# Tuning a minibinder against a DUF1254 domain

A phenylalanine on one strand of the target sits amid a patch of aromatic and aliphatic side chains, edged by polar loops. The target is a DUF1254 domain-containing protein from a Flavobacteriaceae bacterium, and the binder is a two-helix protein of 74 residues.

Target: MKNDHNINDNELKFYNLPSDKSKVVVMPNPDFLYVVSFYDLRNGPLNLTGKMPDSTYWSISFYKSNTINWYVKNDKEFKDNHLNIVLSKSTVDLDLNSSTIIKSPDEKGVILIRILIEKKDEESIKFYKSIQKSISLKRIL

Starting binder: SPIAEALEKLRNEVKERMIAALPVVSGLKAALNDGQYTGYEGMTDDEIRAEIERLQKELRELAPLLEAVREAQQ

The two are predicted to dock like this:
């Protein structure tokens, strides 16, 4: 099924590089790949994982449902490129080795990941799209 | 039901408009905060701040609409 019109909570949506046929009044930056999710923590925490690039700018932002930005970090603010975030509304008492636990101010919000592609040759685009698609968001049982 | 389908379509449309704006706000903020001006080199910092505020006003209108639709679906 190729109908992606439904935007479901707790699912990642992967965006291609913007095209010149965008109908949005303000164009997204054409050199970035995006990953977006509307998250909902009412049924428990979510684990955001991925092997991020170590050779380009990338950033992670969390927004409240009212669109206030409450978390933003870029690639230089992480110790390594192994993303492993546990997003939770409540204090998590689980020993989740190698994870960073981040407490959301609300049960709902938005995750945005941005990955810069500096050279838009075919090999670079293919490489960064493979990184983009490796990013995962899963409920912790 | 036709009402349930209309609400789901509206919810998706509001989410799409928010997704159109949030990456631009994030990118403009990255220029100011991280020095990541790629794609925005022709804008002054004042122009960037003005555009962020404009987009944030739009987002402030969309967010309550999304919540109202969610409540109507429940």
């Amino acid at each position: 099924m190729k109908n992606d019109h439904n935007i479901n909570d707790n699912e990642l949506k992967f965006y291609n590089l913007p095209s010149d046929k965008s109908k949005v009044v303000v164009m997204p930056n054409p050199d970035f790949l995006y990953v977006v999710s509307f998250y909902d923590l009412r049924n428990g925490p979510l684990n955001l994982t991925g092997k991020m690039p170590d050779s380009t700018y990338w950033s992670i932002s969390f927004y409240k449902s009212n669109t206030i930005n409450w978390y933003v970090k870029n690639d230089k603010e992480f110790k390594d490129n192994h993303l492993n975030i546990v997003l939770s509304k409540s204090t998590v008492d689980l020993d989740l080795n190698s994870s960073t636990i981040i407490k959301s101010p609300d049960e709902k919000g938005v995750i945005l990941i941005r990955i810069l592609i500096e050279k838009k040759d075919e090999e670079s685009i293919k490489f960064y799209k493979s990184i983009q698609k490796s990013i995962s968001l899963k409920r912790i049982l | 039901s036709p009402i349930a389908e209309a609400l789901e379509k509206l919810r998706n449309e509001v989410k799409e408009r928010m997704i159109a704006a949030l990456p631009v706000v994030s990118g403009l903020k990255a220029a100011l905060n991280d020095g990541q001006y790629t794609g925005y080199e022709g804008m002054t910092d004042d122009e960037i701040r003005a555009e962020i505020e404009r987009l944030q006003k739009e987002l402030r209108e969309l967010a309550p609409l999304l919540e109202a639709v969610r409540e109507a679906q429940q």

Nothing here is measured in a lab: all structures and outcomes are computed predictions. Each step makes one mutation in the template, the best binder so far.

## Step 1

In helix 1, Asn12 hydrogen-bonds to the target's Asn6 and Ile7 backbone. How does asparagine 12 to tyrosine affect binding?

Result: Predicted binding suffers. Tyrosine packs on the target's His5 and Asn6 and bonds to the His5 backbone, but this apparently cannot replace the two original bonds.

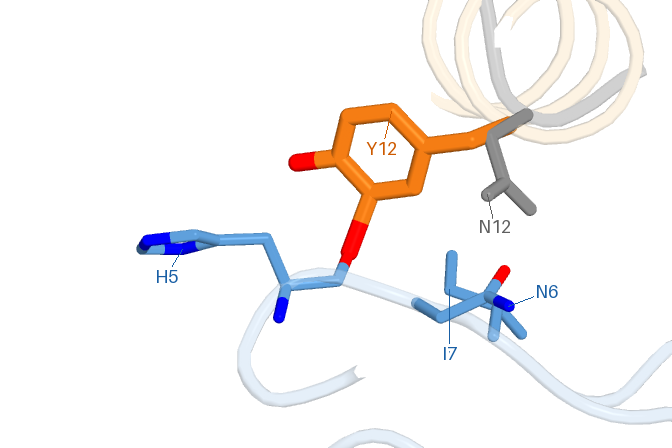
Asparagine 12 to tyrosine, old side chain gray and new orange, with target His5, Asn6 and Ile7 in blue. These views use one predicted model apiece and draw its polar contacts as dashes; the text goes by what most predictions agree on, which may be fewer bonds.

## Step 2

Glu8, in helix 1, only grazes the target's Asn6. Does glutamate 8 to alanine give a stronger binder, a weaker one or no change?

Result: No real change is predicted. Alanine makes no lasting contact, suggesting that this position contributes little.

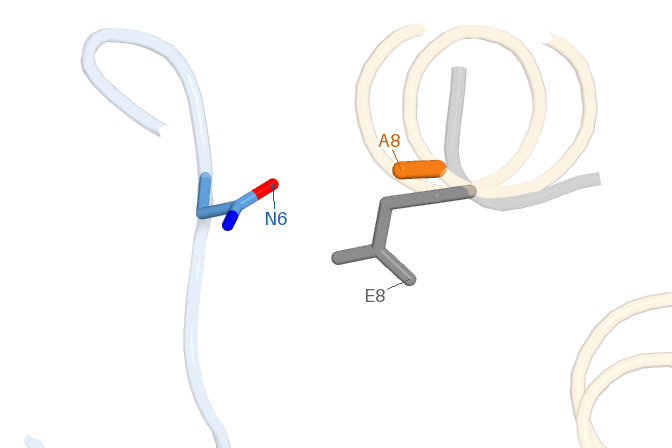
Glutamate 8 to alanine, with target Asn6.

## Step 3

Leu22, in helix 1, rests on the target's Tyr63 and Val110. Does leucine 22 to valine enhance binding?

Result: No, predicted binding is greatly diminished. Valine keeps both partners and adds the target's Leu112, so contacts alone do not explain it. Its shorter, branched shape may suit the site and the helix less well.

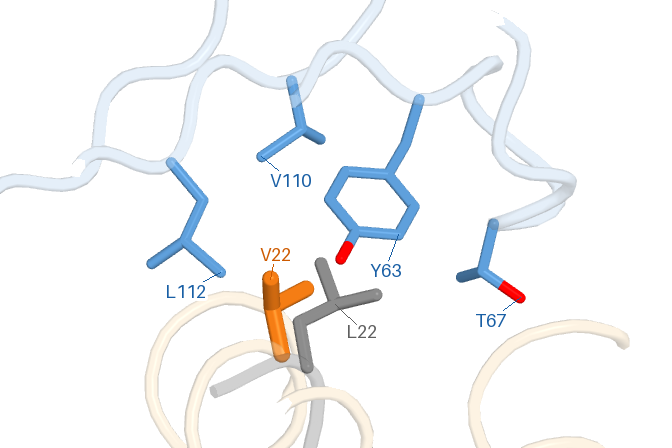
Leucine 22 to valine, with target Tyr63, Val110 and Leu112.

## Step 4

Arg70, in helix 2, forms a salt bridge with the target's Asp9 but lies near its Lys108. Does arginine 70 to tyrosine outperform the template?

Result: Yes, it is predicted to, and it becomes the template. Tyrosine hydrogen-bonds to Asp9 and packs on both residues, probably relieving repulsion from the lysine while keeping a polar link.

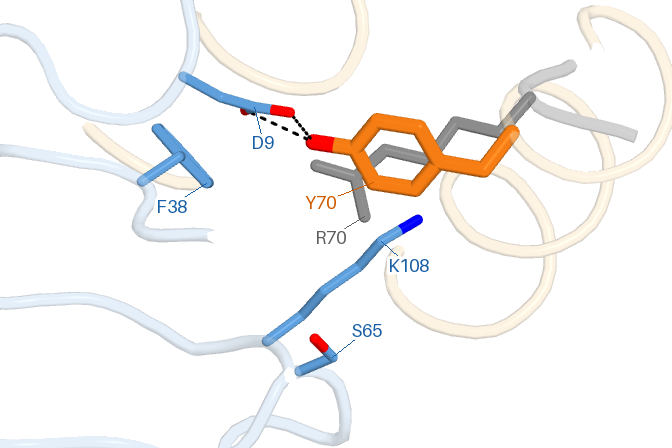
Arginine 70 to tyrosine, with target Asp9 and Lys108.

## Step 5

Ser26, in helix 1, brushes the target's Ser61, Tyr63, Leu112 and Arg114. What does serine 26 to aspartate do to binding?

Result: Predicted binding suffers badly, despite a salt bridge to Arg114 and a hydrogen bond to the target's Tyr34. The binder's Asp34 and Thr38 each lose a hydrogen bond. Burying a charge against Leu112 may cost more than the new pairing returns.

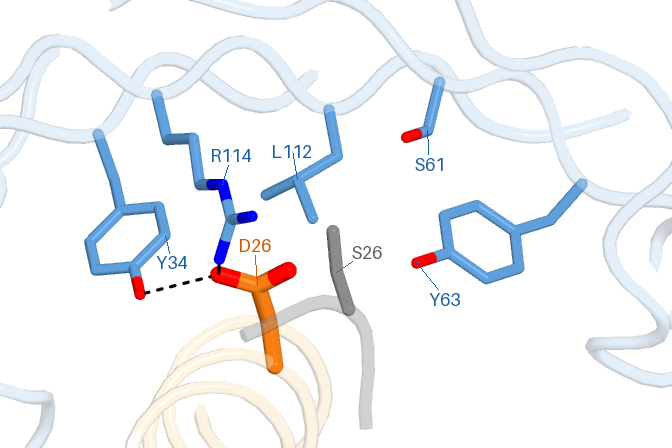
Serine 26 to aspartate, with target Tyr34, Leu112 and Arg114.

## Step 6

Ile19, in helix 1, packs against the target's Ile7, Tyr15, Val36 and Phe38. Is isoleucine 19 to asparagine stronger, weaker or unchanged?

Result: Far weaker by prediction, with no reliable placement on the target. A polar amide probably cannot anchor the helix in this hydrophobic patch.

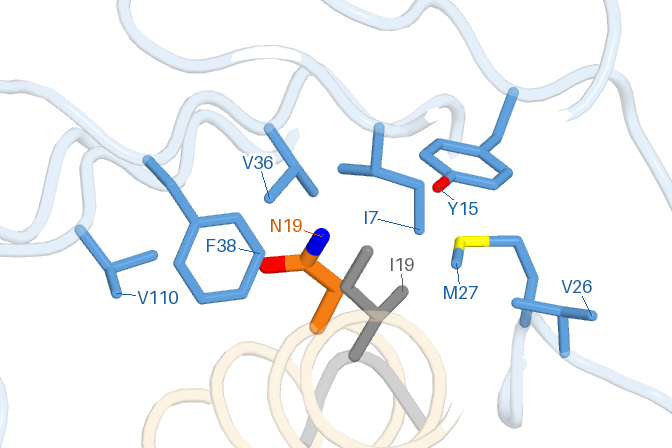
Isoleucine 19 to asparagine, overlaid on the template's pose, with target Ile7, Tyr15, Val36 and Phe38.

## Step 7

Glu16, in helix 1, leans on the target's Ile7. Is binding enhanced by glutamate 16 to phenylalanine?

Result: No, it is predicted to diminish. The ring keeps Ile7 and adds the target's His5, so the contacts offer no clear explanation. This edge may favor a polar residue.

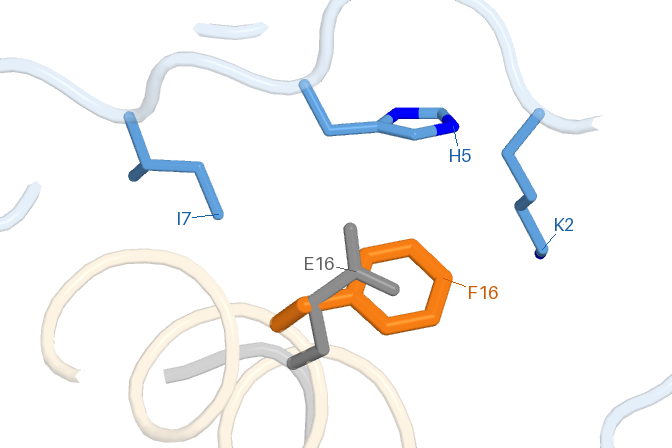
Glutamate 16 to phenylalanine, with target His5 and Ile7.

## Step 8

Asp34, at the end of helix 1, hydrogen-bonds to the target's Tyr57 and Asn74, close to its Glu77. Does aspartate 34 to glutamate beat the template?

Result: Yes, in the prediction, and it is carried forward. Both bonds survive and the close approach to Glu77 disappears. The extra methylene likely lets the carboxylate avoid that like charge.

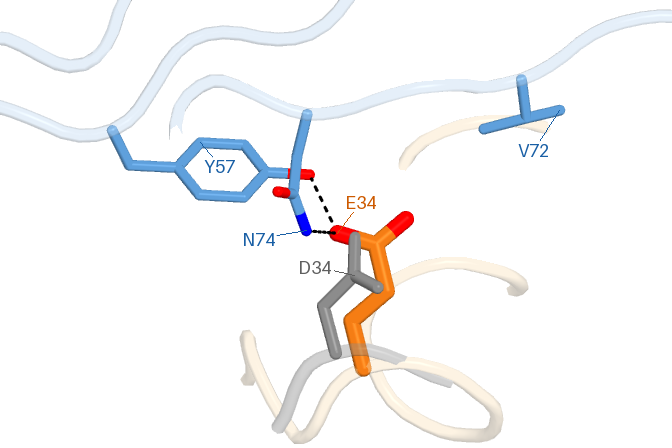
Aspartate 34 to glutamate, with target Tyr57 and Asn74.

## Step 9

Leu66, in helix 2, packs on the target's Phe38. What is the effect of leucine 66 to lysine?

Result: Predicted binding drops sharply. Lysine still touches Phe38 and salt bridges appear elsewhere, but the binder's Tyr70 loses its bond to the target's Asp9. A charged side chain is probably a poor cover for the ring.

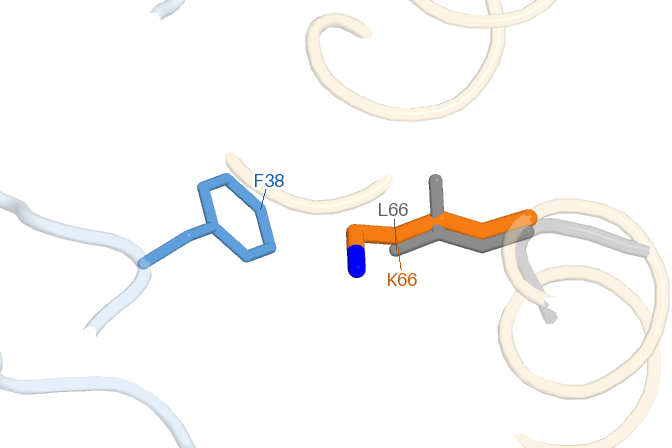
Leucine 66 to lysine, with target Phe38.

## Step 10

Asn12 touches the target's His5 and bonds to its Asn6 and Ile7 backbone. Does asparagine 12 to glutamine strengthen binding, weaken it or neither?

Result: It weakens predicted binding greatly. Glutamine keeps the Ile7 bond but loses the one to Asn6, and the binder's Tyr70 again loses its bond to the target's Asp9. As with tyrosine, a longer side chain seems unable to reproduce asparagine's geometry.

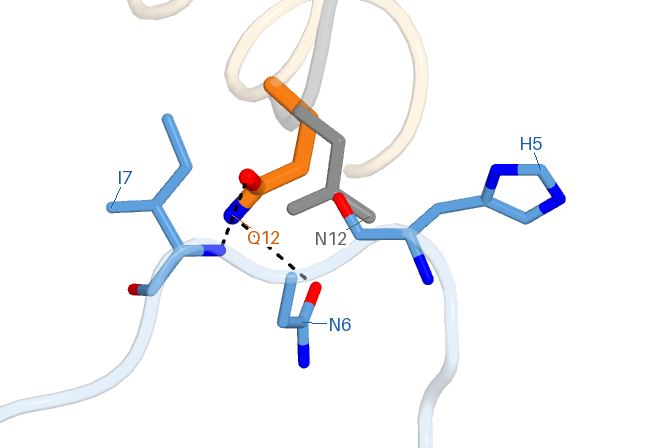
Asparagine 12 to glutamine, with target His5, Asn6 and Ile7.

## Step 11

Glu51, in helix 2, skims the target's Val24 and Val25. Does glutamate 51 to methionine enhance binding?

Result: No, predicted binding is essentially unaltered. Methionine finds no stable partner, so its hydrophobicity presumably goes unused.

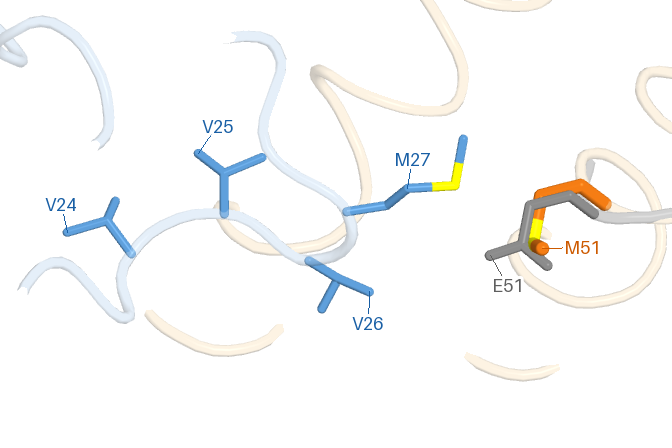
Glutamate 51 to methionine, with target residues Val24 to Met27.

## Step 12

Ile19 sits against the target's Ile7, Tyr15, Val36 and Phe38. Does isoleucine 19 to threonine outperform the template?

Result: No, it is predicted to underperform by far. The binder shifts, leaving threonine without a lasting contact. Threonine branches like isoleucine but is smaller and polar, so this site, as with asparagine, appears to need hydrophobic bulk.

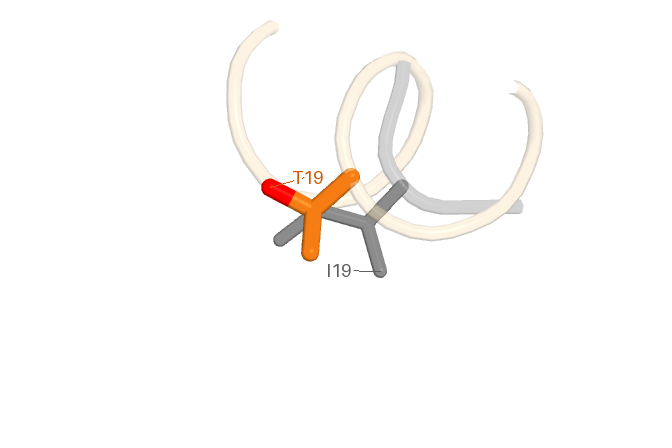
Isoleucine 19 to threonine, with the template overlaid on the variant's pose and no target residue near enough to draw.

## Step 13

Ala63, in helix 2, touches the target's Asn66. How does alanine 63 to aspartate affect binding?

Result: Predicted binding suffers. Aspartate meets the target's Ser65 and Asn66 without hydrogen-bonding, and the binder's Leu66 comes off the target's Phe38. The larger, charged group may nudge helix 2 away.

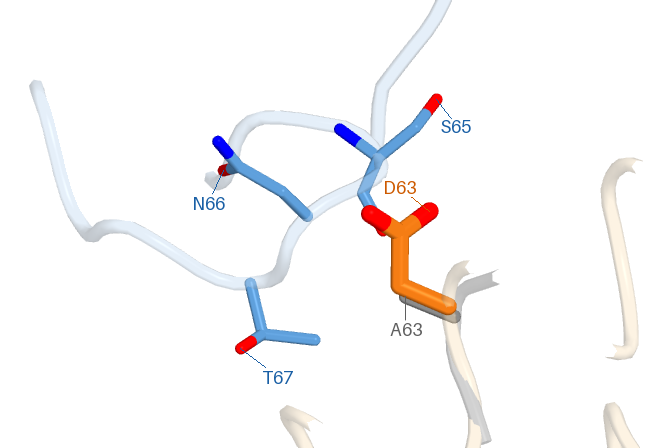
Alanine 63 to aspartate, with target Ser65 and Asn66.

## Step 14

Leu22 lies on the target's Tyr63 and Val110. Is leucine 22 to phenylalanine stronger, weaker or unchanged?

Result: Weaker, by prediction. The ring keeps both partners, but the binder's Asn12, Ile19 and Glu34 each lose a contact. With valine also worse, the site seems to select for leucine's shape.

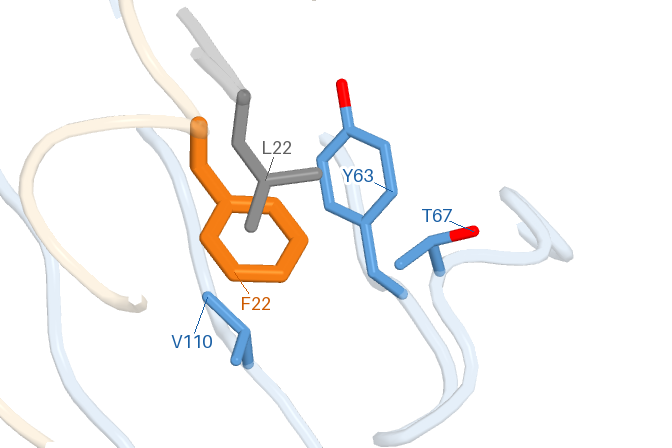
Leucine 22 to phenylalanine, with target Tyr63 and Val110.

## Step 15

Pro23, within helix 1, packs on the target's Tyr34 and Leu112. Is binding enhanced by proline 23 to methionine?

Result: Yes, predicted binding is enhanced, and this becomes the template. Methionine keeps Tyr34 and trades Leu112 for the target's Tyr15 and Pro28. Its flexible chain probably fills the space among these rings, and removing proline may also regularize the helix.

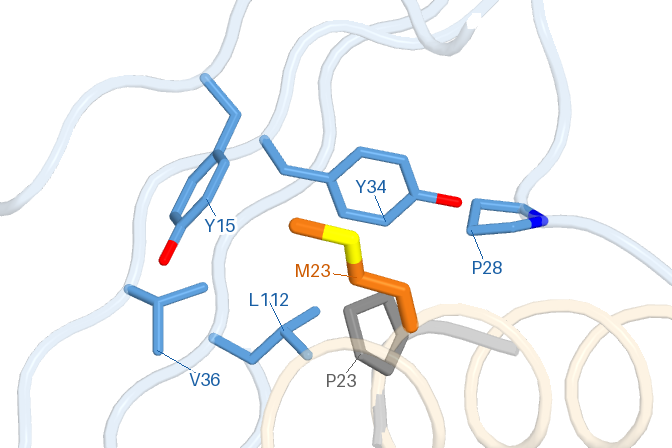
Proline 23 to methionine, with target Tyr15, Pro28, Tyr34 and Leu112.

## Step 16

Leu59, in helix 2, rests on the target's Thr67. Does leucine 59 to valine improve on the template?

Result: No, it is predicted to underperform. Valine still touches Thr67, so the cause is unclear, though shorter reach and a lower preference for helices are plausible.

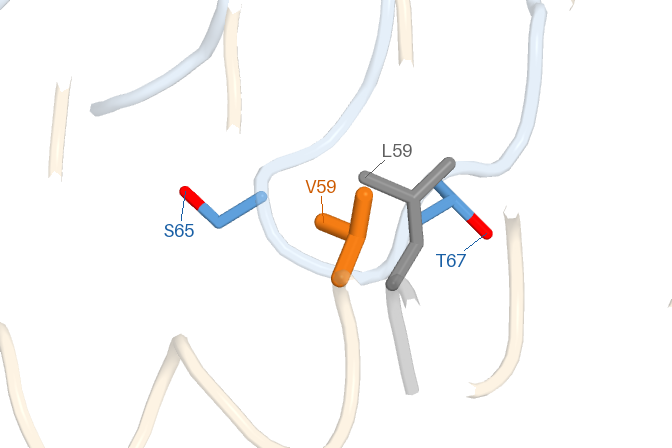
Leucine 59 to valine, with target Ser65 and Thr67.

## Step 17

Tyr40, in the binder's loop, packs on the target's Val26 and bonds to its Met27 backbone. What does tyrosine 40 to leucine do to binding?

Result: Predicted binding is about the same, and the template stays. Leucine holds neither contact, suggesting that they are dispensable or offset by small rearrangements nearby.

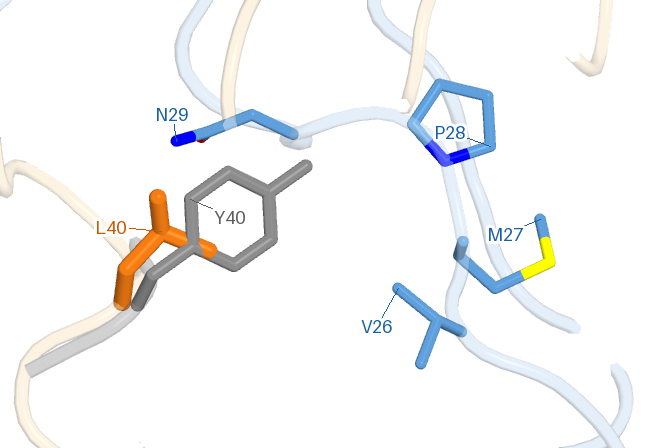
Tyrosine 40 to leucine, with target Val26 and Met27.

## What the target wants

The best design combines arginine 70 to tyrosine, aspartate 34 to glutamate and proline 23 to methionine. It is predicted to bind far better than the start, with a confidently modelled interface.

Final binder: SPIAEALEKLRNEVKERMIAALMVVSGLKAALNEGQYTGYEGMTDDEIRAEIERLQKELRELAPLLEAVYEAQQ

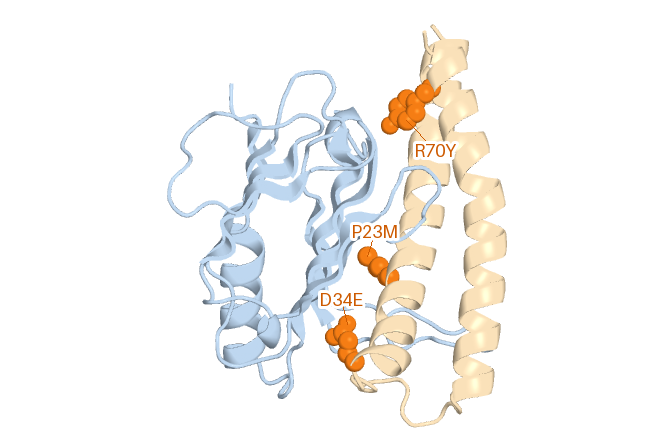
The final complex, target pale blue and binder pale orange, with the mutated side chains as orange spheres.

The predictions favor a closely fitted hydrophobic center. The binder's Ile19 and Leu66 cover the target's Phe38, Leu22 meets its Tyr63 and Val110, and Met23 reaches its Tyr15, Pro28 and Tyr34. Position 59 prefers leucine to valine.

Around that center, they favor polar groups of suitable length: asparagine at binder position 12 for the target's Asn6 and Ile7 backbone, glutamate at 34 for its Tyr57 and Asn74, and uncharged tyrosine at 70 between its Asp9 and Lys108. Binder positions 8, 40 and 51 tolerate the mutations tried.

The predictions argue against polar residues at binder position 19, lysine at 66, aspartate in place of the small residues at 26 and 63, aromatics at 12 and 16, and resizing Leu22. Extra contacts, even salt bridges, seem to help little when they disturb the existing fit.